The target is the putative succinyl-CoA:3-ketoacid coenzyme A transferase subunit B from bacteria, or possibly one domain of it: MIRAKKVNLTILGAMEVSENGDIANWKIPGKMVKGMGGAMDLVASADNIIVAMQHVNKAGESKLLPACTLPLTGVRCVKKIVTELAVLDVLPEGGFKLLERVPGVSVEEIKAATAGKLIIEGEIPEMVF

The starting binder is an antibody Fv: VH: QVQLVQSGAEVKKPGASVKVSCKASGYDFTKNLIHWVRQAPGQGLEWMGYINLKNGYRKYHQNFKDRVTMTRDTSISTAYMELSRLRSDDTAVYYCARAEYNPYYYTDMDYWGQGTTVTVSS VL: DIVMSQSPSSLSASVGDRVTITCKSSQSLYDKDVGKNALAWYQQKPGKSPKLLIYWADKLESGVPDRFSGSGSGTDFTLTISSLQPEDFATYYCQQSNDGYTFGQGTKLEIK

A model of the two together, with the target as the first chain:
Amino acid sequence: MIRAKKVNLTILGAMEVSENGDIANWKIPGKMVKGMGGAMDLVASADNIIVAMQHVNKAGESKLLPACTLPLTGVRCVKKIVTELAVLDVLPEGGFKLLERVPGVSVEEIKAATAGKLIIEGEIPEMVF
Amino acid sequence: QVQLVQSGAEVKKPGASVKVSCKASGYDFTKNLIHWVRQAPGQGLEWMGYINLKNGYRKYHQNFKDRVTMTRDTSISTAYMELSRLRSDDTAVYYCARAEYNPYYYTDMDYWGQGTTVTVSS
Amino acid sequence: DIVMSQSPSSLSASVGDRVTITCKSSQSLYDKDVGKNALAWYQQKPGKSPKLLIYWADKLESGVPDRFSGSGSGTDFTLTISSLQPEDFATYYCQQSNDGYTFGQGTKLEIK
């Protein structure tokens, strides 16, 4: 489906994304070498990377961090993140810029769910479904 | 050893509120979830929500979102669940339960409090 | 909510019997972050708090006898007790933790 040299846009899952655009895409203990190898190939050849991921883990801990705690799949490569709470850009200078919120999700909930630097400029519209 | 000790039984009138406490001992309170689960007489288990004791993040079941508030006081290792606008069908045993979580390992509710009976009657 | 359906609702058995209880979910319980199914089994005796038996569908909780086992994946799960003991007569609940938390309605295991 996605071939690196003919696609300007790549959509990946992630375990963690940092405010500087690092990605850790390690999904299963003991299987990281297989999945990581494929994800690293896509990251190395993609122009624009969008991550679709959960904002918090099952314990409510943020997956959008100041710095990743897991082995990195890519460095400073993530441009946009879509979560169950929000749509965010990763700014070139660092930080998660909040673009849209899921209907019924407040900015305060997104602040509580985001451990990395969160940038809020003006009113944040709800996503249209 | 981990223990969860809940506050004592309560009798309330419809329209009142109840606040149940759950004191944890014997572990690092700030690294775990506290779930609240209730059980009406003769009925099954009903999940109400959780609070993350480290960061205060809360997730409530939709059925309780408008009436439940979960809080914690990490200085005394205690979690609280408050249910407002009580109705007779809120009569139940209310349990707190711990869950251990990290990205590679977790158990669901591995330690439970003894339960707090809340009776709502006129 | 992910709906959890247990079968049977009640069951009569004798000491020494092998017992199976099934649990079905309305959606897959595979947790891709952990690489396991987000399904737990609990035992509850009258007047007591529930006790965790199995997590990740097939992982035995510490201190639980090895006559208890869990199996299944995706949407279909089974709790097995290989040889019933007198202390095993209780109500059993499955619970998903993949999207929120939902308990099955319970299976009451009684003395035949």

The site includes the target loop from V56 to S62, where the small A59 and G60 lie between the oppositely charged K58 and E61. Target M15, K27, I28, K31, L85 and the helical E109, A112 and A113 complete it. Numbering runs sequentially along each chain, not by an antibody scheme. All structures and binding effects here are computed, not measured.

Each round changes the parent, the best design so far. The starting Fv cannot be placed reliably on the target, so its contacts are unknown.

The first round pairs changes in CDR-H1 and CDR-H3. Upon VH L33Y/Y101D, the complex is predicted to form less readily. One position gains an aromatic ring while the other trades a ring for a negative charge. The binding mode remains uncertain, and neither change can be blamed alone.

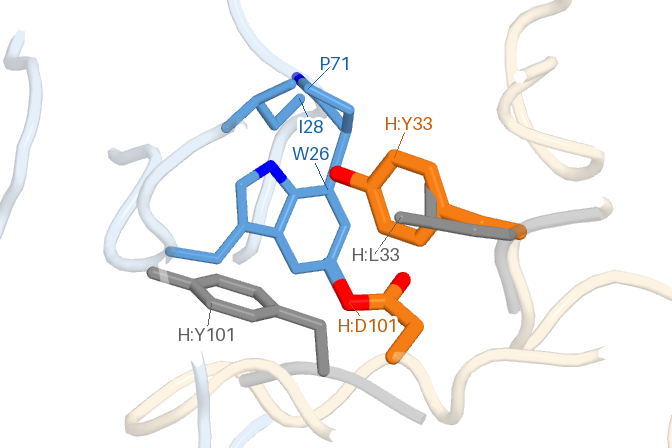
VH L33Y/Y101D with target W26, I28 and P71, the parent laid onto the new pose; in close-ups, old side chains are gray, new ones orange and target residues blue. Throughout, dashed lines are the polar contacts of just the one model drawn; a bond that most other predictions lack is treated as absent in the text.

Against the parent, the VH L33W variant loses on predicted affinity. This round isolates a larger side chain at the same CDR-H1 position. Bulk may be unwelcome there, though there are no dependable contacts to show why.

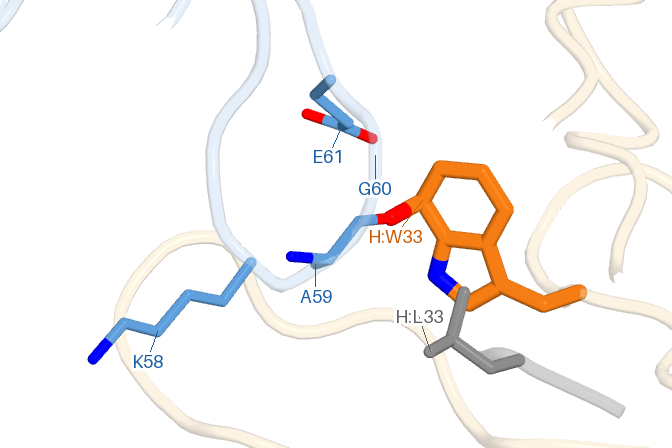
VH L33W with target K58, A59, G60 and E61.

If the binder undergoes VL N98L, in CDR-L3, its complex is expected to form less readily. Leucine is similar in size to asparagine but lacks its hydrogen-bonding amide. A polar group may matter here, but neither design settles into a pose that would confirm it.

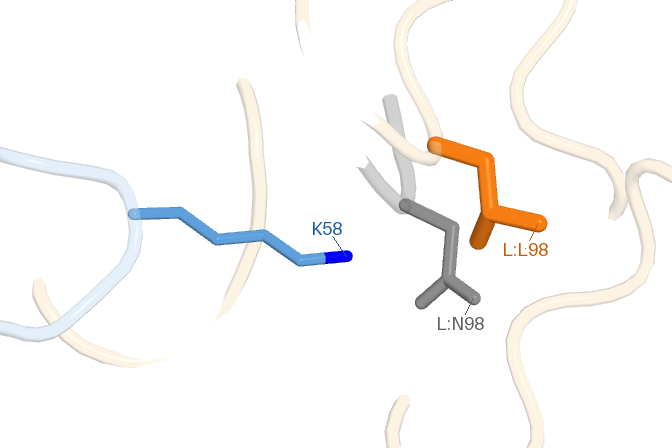
VL N98L with target K58.

The next entry, VL D33I in CDR-L1, is a predicted regression from the parent. A branched hydrocarbon replaces a carboxylate, which might reduce attraction to the site's lysines. With the placement unresolved, that remains conjecture.

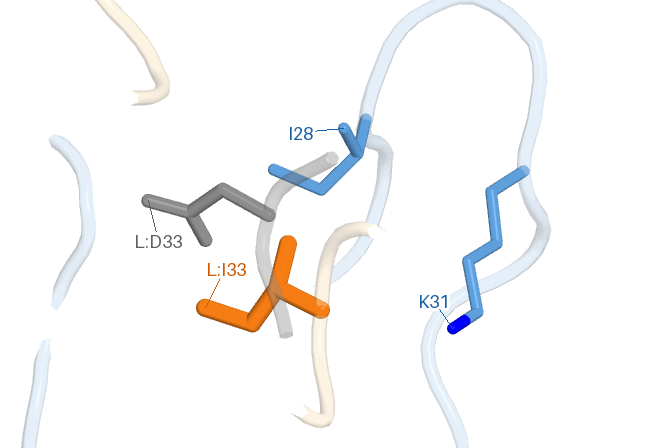
VL D33I with target I28 and K31, the parent laid onto the new pose.

The computed affinity of the VH Y57F variant, set against the parent, comes out behind. This CDR-H2 change keeps the ring and removes only the hydroxyl. The hydroxyl therefore seems useful, although no partner can be assigned to it.

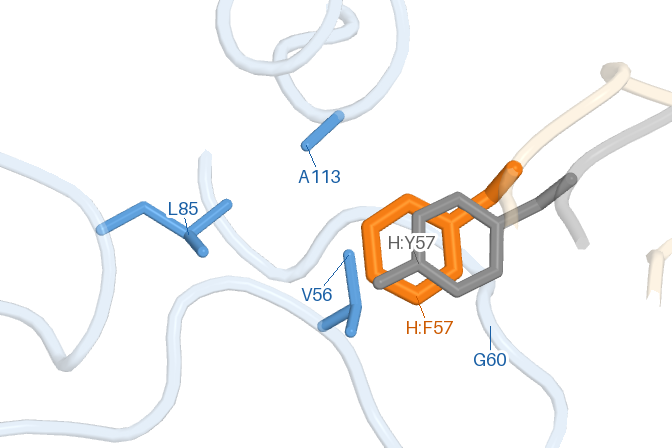
VH Y57F with target V56, G60, L85 and A113.

Following VL S97Y, in CDR-L3, modelled affinity decreases relative to the parent. Tyrosine retains a hydroxyl but carries it much farther out, on a bulky ring. Crowding is plausible, though the pose is too uncertain to show it.

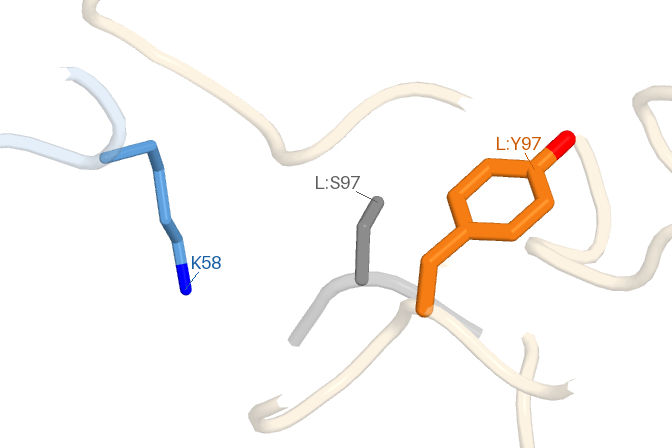
VL S97Y with target K58.

Upon VH Y50G, in CDR-H2, the complex is predicted to form less readily. Glycine removes an aromatic packing surface and loosens the backbone, and no reliable contacts distinguish these effects. The starting Fv remains the parent.

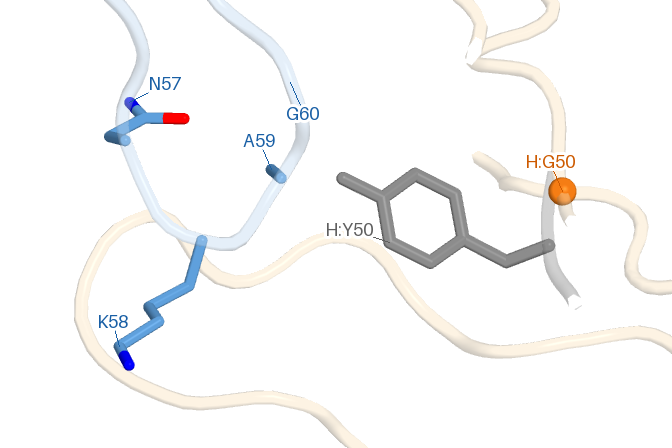
VH Y50G with target N57, K58, A59 and G60.

Against the parent, the VH L33S variant wins on predicted affinity. The Fv now takes a well-defined position, with the CDR-H1 serine hydrogen-bonding to the backbone of target A59. A small polar side chain probably lets the target loop approach where leucine, tyrosine and tryptophan obstruct it. The change is carried forward.

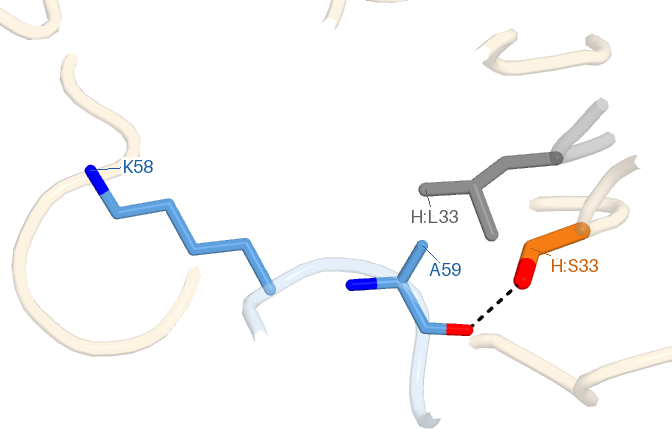
VH L33S with target K58 and A59.

If this parent undergoes VH Y101F with VL N98F, its complex is expected to form far less readily. In the parent, VH Y101 rests against target A59 and E61, and VL N98 hydrogen-bonds to target K58. The phenylalanines strip the polar groups from both side chains, and the variant no longer has a dependable pose. Losing the bond to target K58 would fit the earlier VL N98L result, but the two changes are not separated here.

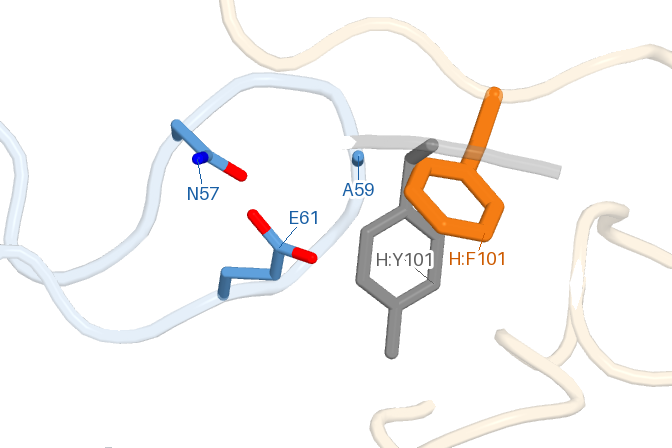
VH Y101F with target N57, A59 and E61.

The entry combining VH Y101K with VL A38D is a predicted improvement on the parent. In CDR-H3, the tyrosine's packing against target A59 and E61 gives way to a lysine salt bridge with E61. In CDR-L1, an alanine that only grazes target K58 becomes an aspartate that forms a salt bridge with it. Matching both charges of the loop plausibly explains the gain, though neither change earns the credit alone.

Elsewhere, VH Y50 gains a hydrogen bond to the backbone of target K58, and VH N55 replaces VH Y57 against target A112. VH Y106 shifts from target K58 to A59, and VH Y104 leaves target L70. Both changes are kept.

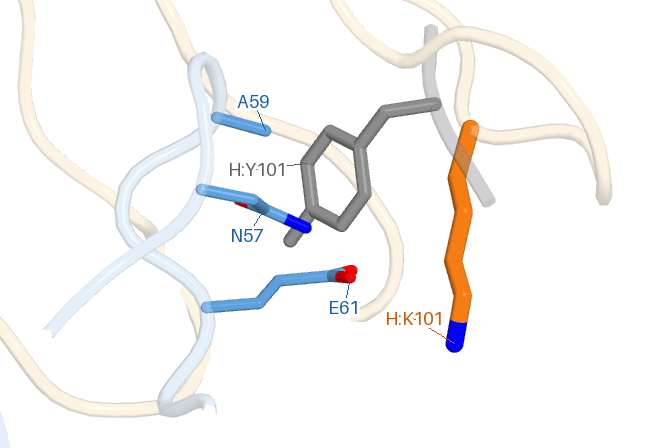
VH Y101K with target N57, A59 and E61.

The computed affinity of the VH A99L/D108G variant, set against the parent, comes out ahead. Both positions lie in CDR-H3. The alanine has no lasting contact with the target, whereas the longer leucine reaches target A59, perhaps filling a gap beside its methyl group. VH position 108 makes no persistent contact before or after, but it could act through charge or loop flexibility.

VH Y106 regains its packing against target K58, and VL S97 gains a hydrogen bond to that lysine. The bond from VH Y50 to the target K58 backbone is lost, as is the packing of VH N55 against target A112. The pair passes into the parent.

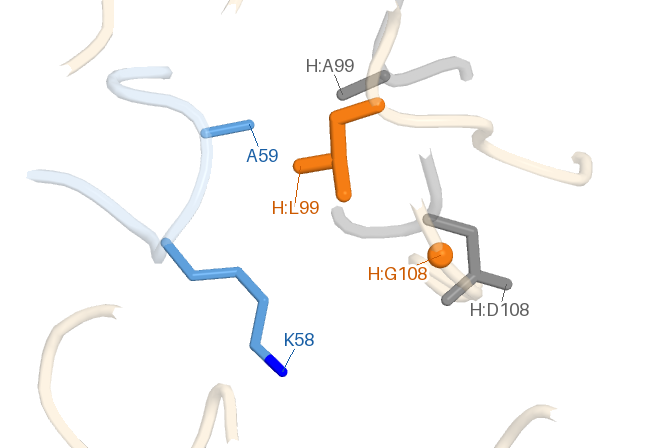
VH A99L/D108G with target K58 and A59.

Following VH Y50L/Y106P, modelled affinity decreases relative to the parent. VH Y50 lies along target K58, A59 and G60 and hydrogen-bonds to the G60 backbone. VH Y106, in CDR-H3, covers target K58 and A59 and hydrogen-bonds to target E61. Leucine and proline only brush the loop, and neither has a hydroxyl to offer.

The hydrogen bonds from VH S33 to target A59 and from VL S97 to target K58 also disappear, suggesting that one or both rings help seat the loop for its other partners. A new salt bridge between VL D31 and target K58 apparently cannot compensate, and the parent stands.

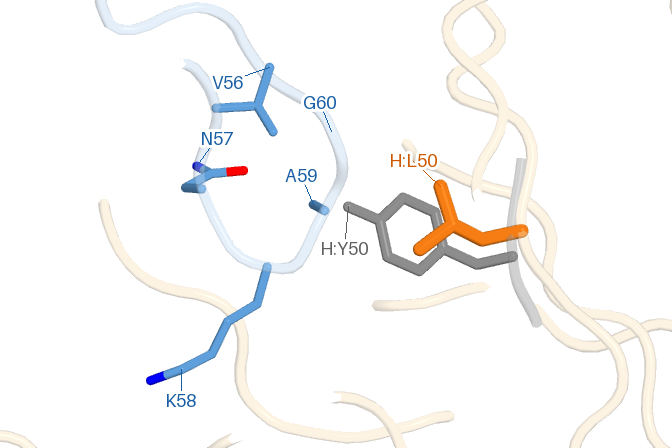
VH Y50L with target V56, N57, K58, A59 and G60.

Upon VH Y104D, in CDR-H3, the complex is predicted to form more readily. The tyrosine's packing against target P29 is exchanged for a backbone hydrogen bond to target K27. Because that bond involves the main chain, the carboxylate's role is uncertain. The smaller residue may allow a closer approach, and its charge may suit the nearby target lysines. The change is retained.

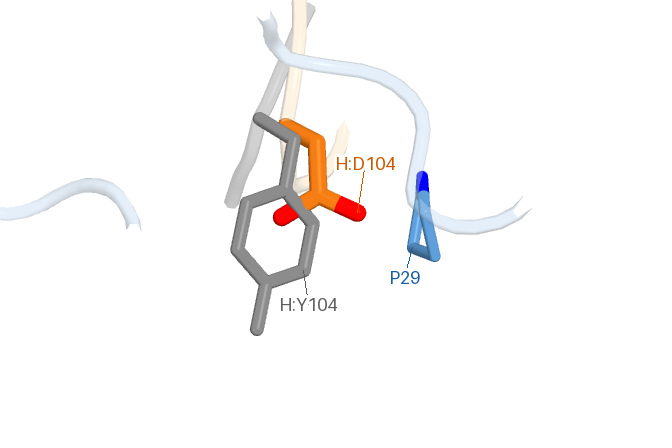
VH Y104D with target P29.

Against the parent, the variant bearing VH K101Y and VL K32S loses on predicted affinity. By now VH K101 makes only glancing contact with target E61, and the restored tyrosine lies against target N57, K58 and A59. In CDR-L1, VL K32 skims target I28 and K31, while the serine skims target K27.

VL D31 gains a salt bridge with target K58, but VH Y106 loses its hydrogen bond and packing with target N57, and VL S97 loses its backbone hydrogen bond to target K58. The added ring may displace more useful neighbors, although the VL change could also contribute. Neither is kept.

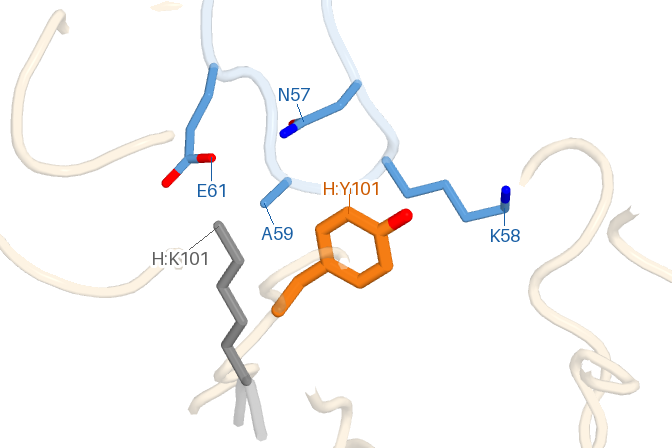
VH K101Y with target N57, K58, A59 and E61.

If the parent undergoes VH Y106N with VL D33W, its complex is expected to form less readily. VH Y106 hydrogen-bonds to target N57 and E61 and lies across target N57, K58 and A59, whereas the shorter asparagine keeps no stable contact. The tryptophan extends the packing of VL position 33 from target M15 to G13 as well.

VL D31 gains a salt bridge with target K58 and VL D38 packs against it, but VL S97 loses its hydrogen bonds to that lysine. Extra contact at the rim seems a poor exchange for the central tyrosine, though removing VL D33 may carry its own cost, as VL D33I suggests. The parent is unchanged.

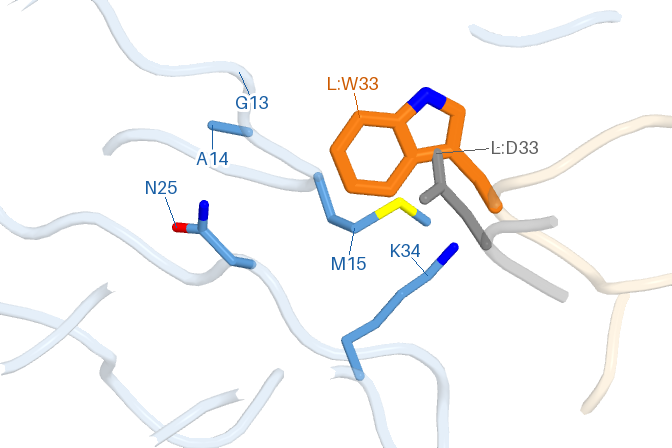
VL D33W with target G13, A14, M15, N25 and K34.

The best design overall carries VH L33S/A99L/Y101K/Y104D/D108G and VL A38D. It is predicted to bind far better than the starting Fv, through a well-defined interface.

Its sequence is: VH: QVQLVQSGAEVKKPGASVKVSCKASGYDFTKNSIHWVRQAPGQGLEWMGYINLKNGYRKYHQNFKDRVTMTRDTSISTAYMELSRLRSDDTAVYYCARLEKNPDYYTGMDYWGQGTTVTVSS VL: DIVMSQSPSSLSASVGDRVTITCKSSQSLYDKDVGKNDLAWYQQKPGKSPKLLIYWADKLESGVPDRFSGSGSGTDFTLTISSLQPEDFATYYCQQSNDGYTFGQGTKLEIK

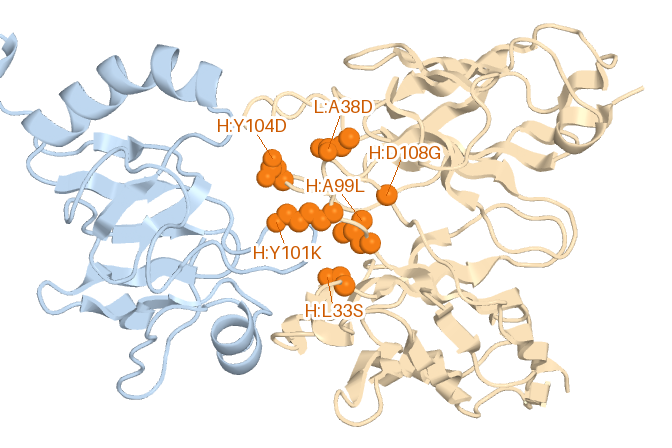
The whole final complex, with the target pale blue, the binder pale orange and the side chains that differ from the start as orange spheres.

The predictions favor a binder that encloses the target loop from N57 to G60 and hydrogen-bonds to its exposed backbone. A small polar serine at VH 33 serves this purpose, alongside VH Y50, N52 and N55 and VL Y101. Tyrosines at VH 50 and 106 combine broad packing with hydrogen bonding, leucine at VH 99 meets target A59, and VH Y57 extends the interface over target V56, L85, A112 and A113.

Around target K58, the favored partners are an aspartate at VL 38 and a serine at VL 97, with asparagine retained at VL 98. Aspartate is preferred to tyrosine at VH 104, near target K27. Lysine at VH 101 and glycine at VH 108 are supported only as members of pairs, and the lysine's salt bridge does not persist.

The predictions disfavor bulk at VH 33 or VL 97, hydrophobic replacements at VL 33 or VL 98, and loss of the tyrosines at VH 50, 57 and probably 106. An added salt bridge or a larger ring does not appear to pay when the existing hydrogen bonds to the target loop are lost in exchange.